# Recognizing a helical patch on an Azospirillum tRNA-modifying enzyme

The binder covered a largely helical patch on tRNA-uridine aminocarboxypropyltransferase from Azospirillum, where tryptophans and aliphatic side chains lay among arginines and lysines. All structures and effects described here came from computation, with no experimental measurement.

Target sequence: MHSDTAPDSCPTCLKPNHLCICEAVQPIDNGVFLLILQHPQEKRENLGTAQIAHLQFANSMVKVGLSWPSLRRILGREVDHKRWGVLYLGPVKPGDAGSRPEVGVVDRNGEPLRDSAAILDGLEGVIVLDGTWSQAKTLWWRNAWLLKCRRIVLHPRFRSLYGQARKEPRRESVSTLEAGAFLLSRLESDPTVFDTALKPFSLLLKKLRTPRPRRDADTSAPDGMADGDMADGGDGEG

Starting 73-residue minibinder: ELTDEELIANFLITGVVSKDKEALDHAIREYKNNPKARKDAKKEVLEEIKDLDEDDKKKVLKELKKLEKKYLK

Backbone model:
């Protein structure tokens, strides 16, 4: 429910107050709608980026859950699934890595479609599944209507900020925000969309590297009156 | 939330079309464990595959027939 009470969390960005990134939010008026389907367990992650994407993309929605009967029920209006693309999780057939477009459309076998550019130009919306690999697979399996949508694959040439922030490579794939922002920047033909969208995430990672001062709250009583202000690392709590 | 027959259909269809053994295993488990949904699962599968190409339809229905043969007597 709307309990409202995570008193040490920002009500807008949903991060702990010492990790709040609202000062870096610069909303983008995206033409292609961004729908994020978020696994319920992912909602609780301090490093989660779905809410940042929602703040950065004016035409966006985050839906938390495991399954929905249809895209129509999510959006509240009739849809043409062929004008909607989903970031595809399945295997993609190997190809010449140097010749792959950064954004492609594939068939059910992972083969590139010849009319990918026309399909991409016609998209009115895109869907990103937010969760770990296993969580995103669960969303895929429970929502067969996703199969009616176009299957989008990304071949980005950038490295995730997760790896850059830690100075060591990680197995972790790009974040939901990075995937959505990269895709939208290519669909909107505006490369500044990507850099702008990531600014709050860059700030978040910077704040996570900075040790939290012990007496961060300026007016709270020290005993039991302050909530959630002792963490650092992922959620800003220790 | 989805009904049991909708869930069976979704796992079966995504498992077949995506060639995903884990999804197929979920479909089998839900089919086995939900006897009341088995009859209605066929109706849900038929409705959800209408817009798939004919090859995918045939593969989905083939897998459904295997489940029916094993668990519907």
């Amino acid at each position: 429910m709307h309990s409202d009470t995570a008193p040490d969390s920002c009500p807008t960005c949903l991060k702990p107050n010492h990790l709040c990134i609202c000062e870096a939010v610069q909303p983008i008026d995206n033409g292609v709608f961004l729908l994020i389907l978020q696994h319920p367990q992912e909602k609780r992650e301090n490093l989660g980026t779905a809410q940042i994407a929602h703040l950065q993309f004016a035409n966006s929605m985050v839906k938390v859950g495991l399954s929905w009967p249809s895209l129509r029920r999510i959006l509240g209006r009739e849809v043409d699934h062929k004008r909607w693309g989903v970031l595809y999780l399945g295997p993609v057939k190997p190809g010449d890595a140097g010749s792959r477009p950064e954004v492609g459309v594939v068939d059910r076998n992972g083969e590139p479609l010849r009319d990918s550019a026309a399909i991409l130009d016609g998209l009115e919306g895109v869907i990103v599944l937010d969760g770990t690999w296993s969580q995103a697979k669960t969303l895929w399996w429970r929502n067969a209507w996703l199969l009616k949508c176009r299957r989008i694959v990304l071949h980005p040439r950038f490295r995730s900020l997760y790896g850059q922030a830690r100075k060591e490579p990680r197995r972790e794939s790009v974040s939901t925000l990075e995937a959505g922002a990269f895709l939208l920047s290519r669909l909107e033909s505006d490369p500044t969309v990507f850099d702008t969208a990531l600014k709050p995430f860059s700030l978040l990672l910077k704040k996570l590297r900075t040790p939290r001062p012990r007496r961060d709250a300026d007016t709270s009583a020290p005993d039991g009156m302050a909530d959630g202000d002792m963490a650092d690392g992922g959620d800003g709590e220790g | 939330e989805l009904t049991d027959e909708e869930l069976i259909a979704n796992f079966l269809i995504t498992g077949v079309v995506s060639k995903d053994k884990e999804a197929l295993d979920h479909a089998i488990r839900e089919y086995k464990n939900n006897p009341k949904a088995r009859k209605d699962a066929k109706k849900e599968v038929l409705e959800e595959i209408k817009d798939l190409d004919e090859d995918d339809k045939k593969k989905v229905l083939k897998e459904l027939k295997k489940l029916e043969k094993k668990y519907l007597k």

The binder's first helix lay across target W141, R142, A144 and L147, and its second helix also met W141. Its N-terminus reached target S67, while a cluster of aspartates faced target R108. Each variant was made from the running best and compared with it. All mutations were in the binder.

## The first helix and the N-terminus

N10D sharply lowered predicted affinity. Binder N10 had hydrogen-bonded to the backbone of target R142 and rested against R142 and A144, but the variant could not be placed reliably. Aspartate lacks asparagine's hydrogen-bond donor, so it may have been a poor partner for backbone carbonyls.

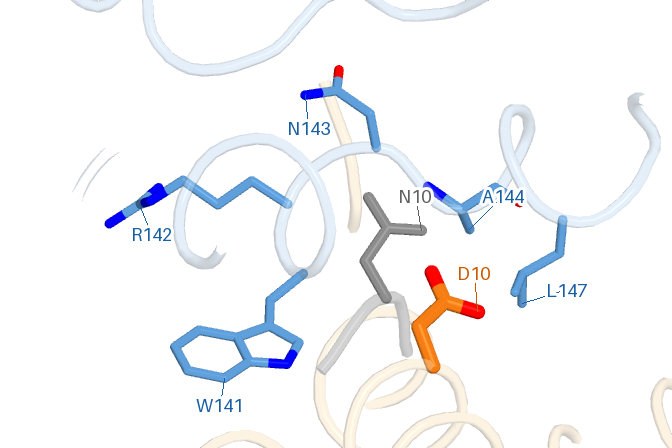
N10D near target W141, R142, N143 and A144, with the old side chain gray, the new one orange and target residues blue. Dashes in these pictures mark polar contacts in a single prediction; some don't hold up in repeat predictions, and the text doesn't count them.

With F11L+K19H, predicted affinity also fell steeply. Binder F11 had lain against target W141, and K19 had hydrogen-bonded to target N109. No dependable complex emerged, and the loss of an aromatic ring could not be separated from the loss of the lysine.

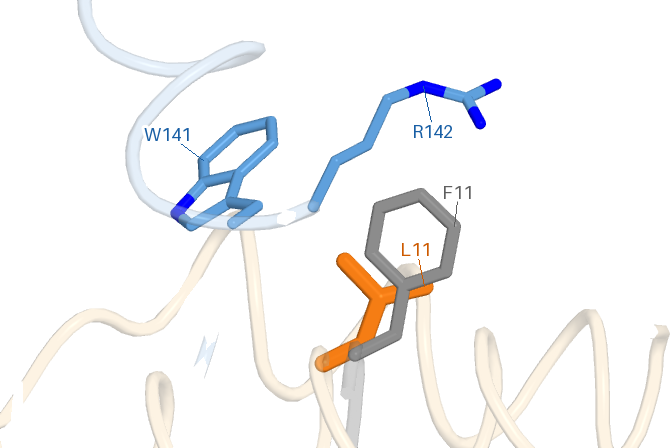
F11L beside target W141 and R142.

L2F caused a large fall in predicted affinity. Binder L2 had touched target S67, whereas the variant's position on the target was uncertain. A rigid ring may have fitted this edge less readily than leucine.

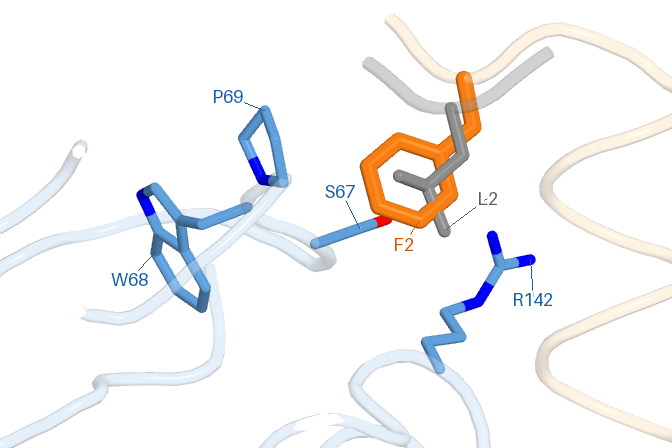
L2F near target S67, W68, P69 and R142.

## Around the target's W141

A23P raised predicted affinity and became the running best. Like alanine, proline sat against target W141, and its ring may have offered a better surface for the indole or steadied the start of the second helix. Elsewhere, binder L2 gained target W68 and P69, and binder L52 gained L147. The contact of binder H26 with W141 and the salt bridge from binder D53 to R108 were lost.

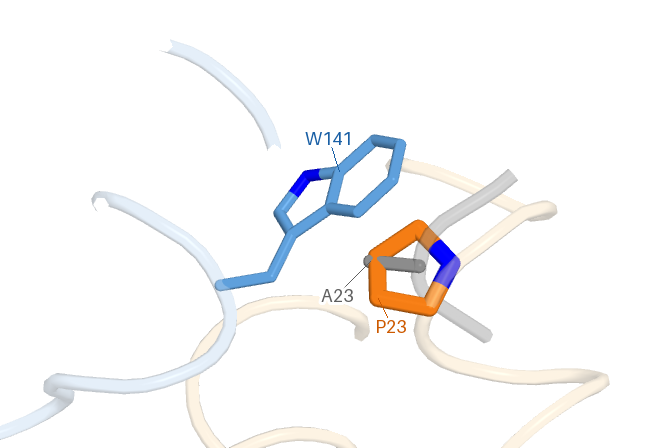
A23P beside target W141.

E1Q+S18Q+E48A left predicted affinity essentially unchanged and was not kept. Binder residue 18 exchanged a glancing contact with target W140 for packing against L147. Residue 1 lost its faint contacts, and residue 48 still only grazed target K148. These side chains seemed to contribute little, although opposing effects could have cancelled.

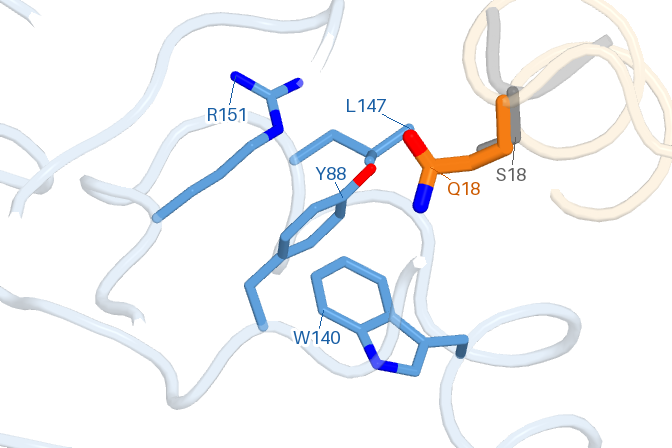
S18Q among target Y88, W140, L147 and R151.

Predicted affinity dropped markedly with I13V+P23A+E47D. Binder V13 and A23 still met target A144 and W141, respectively, while residue 47 lost a marginal contact with K148. Binder L2 left target W68, although new polar contacts formed elsewhere. Removing the proline plausibly contributed, given its earlier benefit, but the other mutations may have added to the loss.

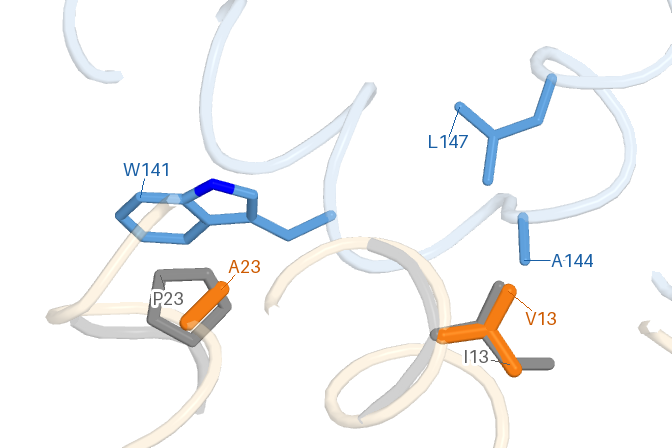
I13V and P23A with target W141, A144 and L147.

F11K+D51S+L52T brought a steep decline in predicted affinity. Binder F11 had packed against target W141 and R142, D51 against K148, and L52 against L147. The variant had no trustworthy placement. Putting a positive charge beside R142 and making residue 52 smaller and more polar were both plausible causes.

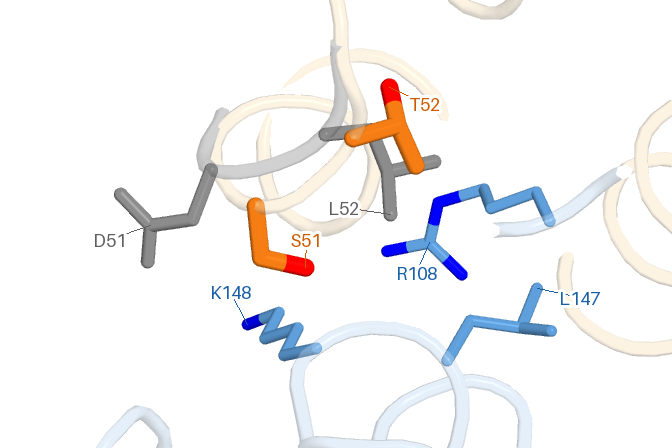
D51S and L52T, overlaid on the earlier design's pose, near target R108, L147 and K148.

For N10S, predicted affinity held about level, and the running best stayed as it was. Serine hydrogen-bonded along the target backbone from W141 to A144, where asparagine had bonded only to R142, but it gave up packing against A144. Binder D53 also regained its salt bridge to target R108. The added bonds brought no clear gain, yet tolerance of serine fitted the idea that this site needed a neutral donor.

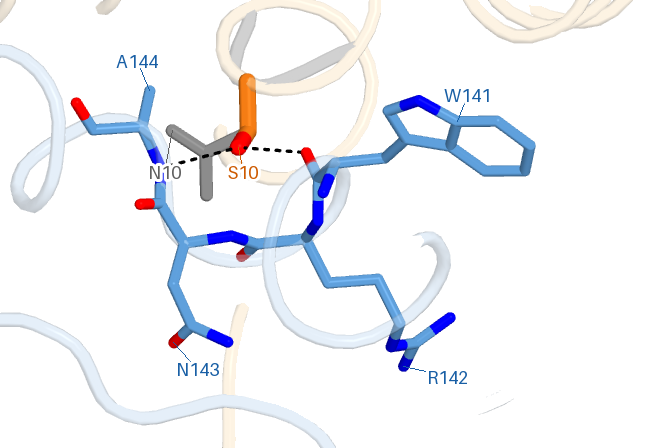
N10S beside target W141, R142, N143 and A144.

## The loop facing the target's K148 and R108

With K50E+D51G, predicted affinity rose, and both mutations were carried forward. Binder K50 had made no lasting contact, whereas E50 hydrogen-bonded through its backbone to target K148. Residue 51 stopped packing against K148 and merely brushed target K82. Binder N10 gained a bond to the A144 backbone and D53 paired with R108, while L2 left W68. Glycine may have let the loop rearrange, and glutamate may have suited the basic surroundings, but neither was tested alone.

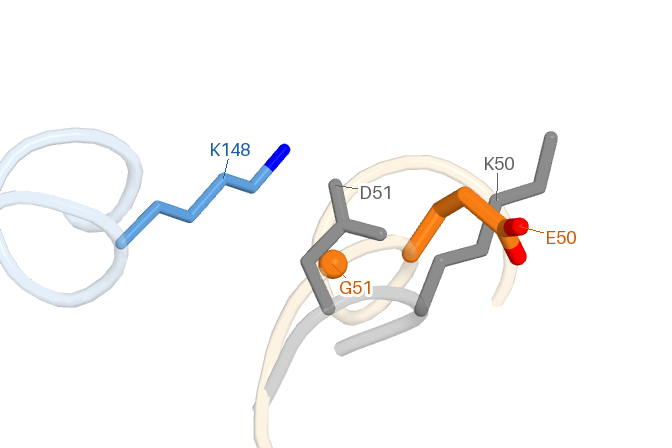
K50E and D51G near target K148.

E47Q+D56Y cut predicted affinity substantially. Binder residue 47 remained barely in reach of target K148. Y56 still lay against target R108 but could not form aspartate's salt bridge, and binder N10 lost its bond to the A144 backbone. The missing ion pair was the likelier cause, although both mutations removed negative charge.

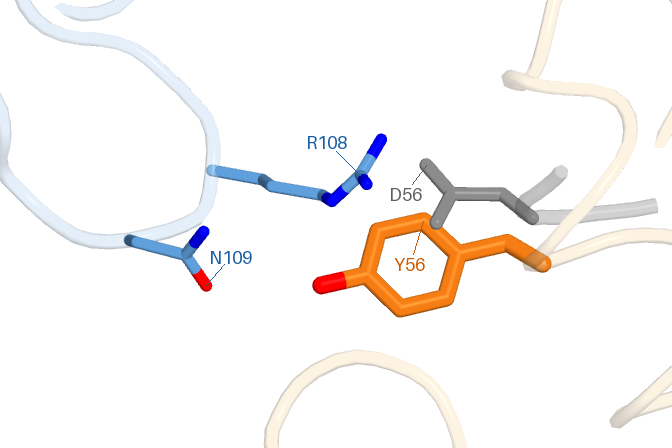
D56Y beside target R108 and N109.

A large fall in predicted affinity followed T14N+E22L+D56A. Binder T14 had nestled among target W141, A144 and L147, E22 had touched W141, and D56 had paired with R108. The modelled complex was too uncertain to show new contacts. A more polar residue at 14 or the loss of either acid could have been responsible.

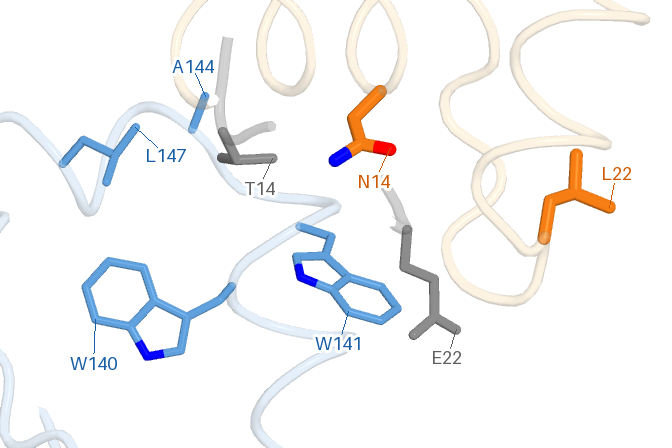
T14N and E22L, superimposed on the earlier design's pose, with target W140, W141, A144 and L147.

Predicted affinity was far lower for D20P+E50F+L52I. Binder D20 had hydrogen-bonded to target W141, the E50 backbone had bonded to K148, and L52 had packed against L147 and K148. No convincing arrangement was found for the variant. Proline removed a polar side chain and the other mutations may have distorted the loop, but their shares remained unknown.

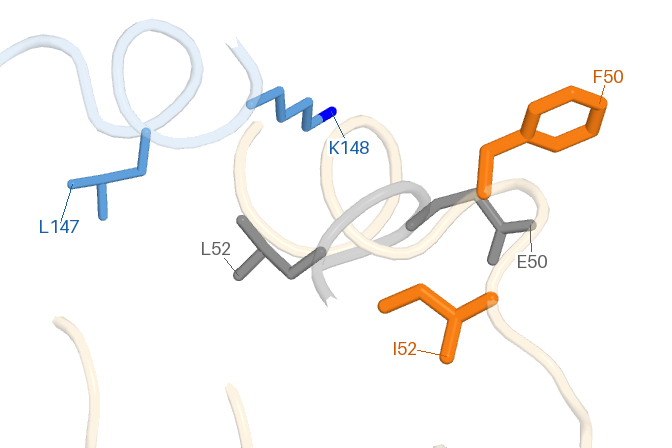
E50F and L52I, laid onto the earlier design's pose, near target L147 and K148.

D53R lowered predicted affinity. The salt bridge from binder D53 to target R108 gave way to two positive side chains close together. This single mutation suggested that charge complementarity mattered here.

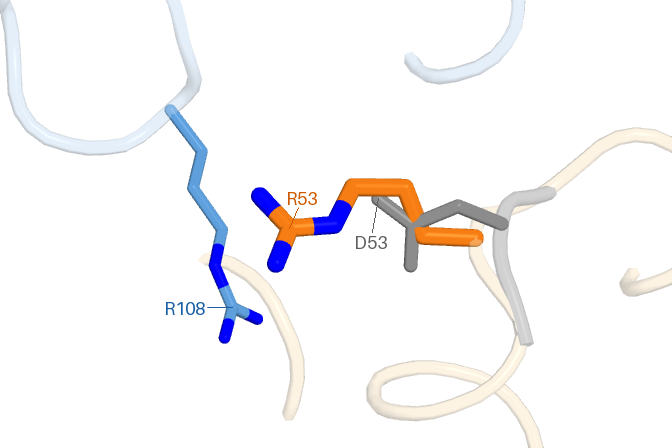
D53R facing target R108.

## The surface around the target's A144 and L147

Under E1D+I13V+L52H, predicted affinity fell a long way. Binder E1 had only skimmed target S67, whereas I13 had packed against A144 and L52 against L147 and K148. The variant's binding mode was unresolved. Trimming residue 13 or placing a polar ring at 52 seemed more likely to matter than the terminal change.

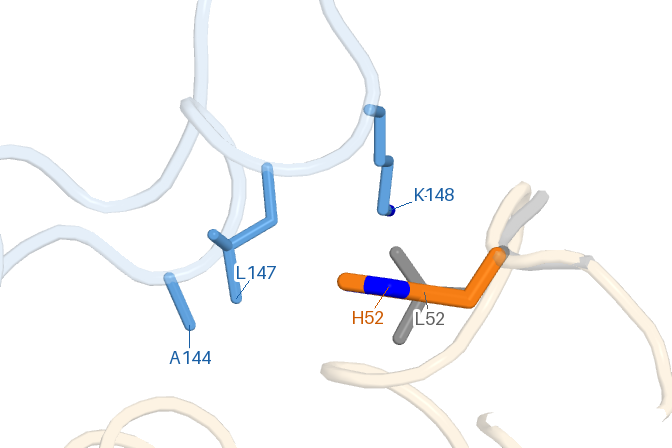
L52H, overlaid on the earlier design's pose, near target A144, L147 and K148.

L52G by itself produced a large drop in predicted affinity. Glycine kept none of leucine's contacts with target L147 and K148, and new packing of binder E48 against target W145 did not compensate. Leucine probably supplied an important hydrophobic contact, consistent with the poor results of the combinations containing threonine, isoleucine or histidine there.

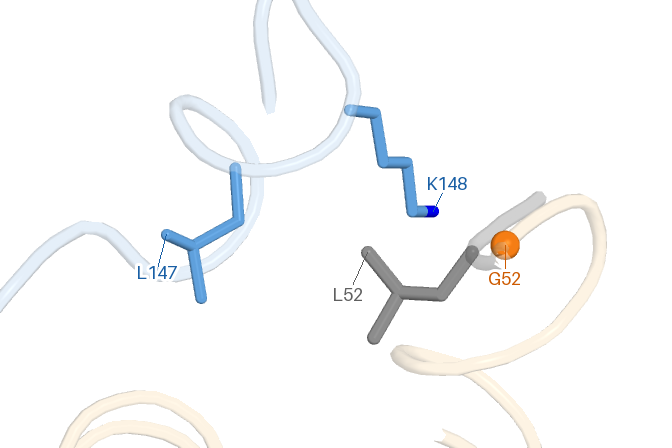
L52G beside target L147 and K148.

N10S+F11Y+E44A increased predicted affinity and became the running best. Binder S10 bonded along the target backbone from W141 to A144, and Y11 preserved aromatic packing against W141 and R142. Residue 44 made no stable target contact before or after. Binder L2 regained W68 and E48 met W145, while L52 lost K148 but kept L147. N10S had been neutral on an earlier background, so the gain may have involved the other mutations or the combination.

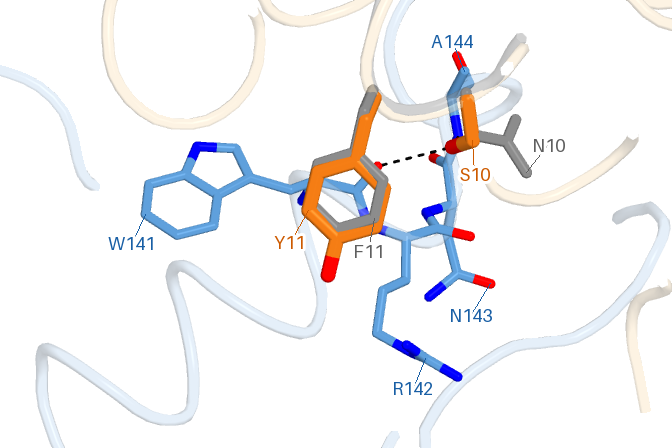
N10S and F11Y with target W141, R142, N143 and A144.

## What the surface asks of a binder

The best design overall carried N10S+F11Y+A23P+E44A+K50E+D51G. Its predicted affinity was far above that of the starting design, and its interface was modelled with confidence.

Final sequence: ELTDEELIASYLITGVVSKDKEPLDHAIREYKNNPKARKDAKKAVLEEIEGLDEDDKKKVLKELKKLEKKYLK

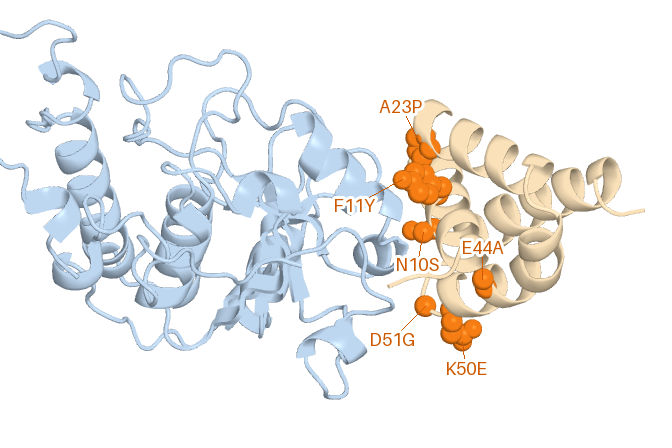
The final complex, with the target pale blue, the binder pale orange and side chains that differ from the start as orange spheres.

The predictions favored a neutral hydrogen-bond donor, serine or asparagine, at binder position 10 against the target backbone around R142. Around target W141 they favored proline at 23 and, on evidence from combined mutations, an aromatic ring at 11. Binder I13, T14 and V17 covered the A144 and L147 surface, and D20 hydrogen-bonded to W141, although none was tested alone.

At the edges, the models preferred leucine at binder position 2 beside target S67, W68 and P69, and leucine at 52 against L147. They also favored the E50 and G51 pair near target K148, and acids at 53 and probably 56 facing R108. The changes to avoid, by these predictions, were aspartate at 10, phenylalanine at 2, loss of the leucine side chain at 52, and a positive charge opposite target R108.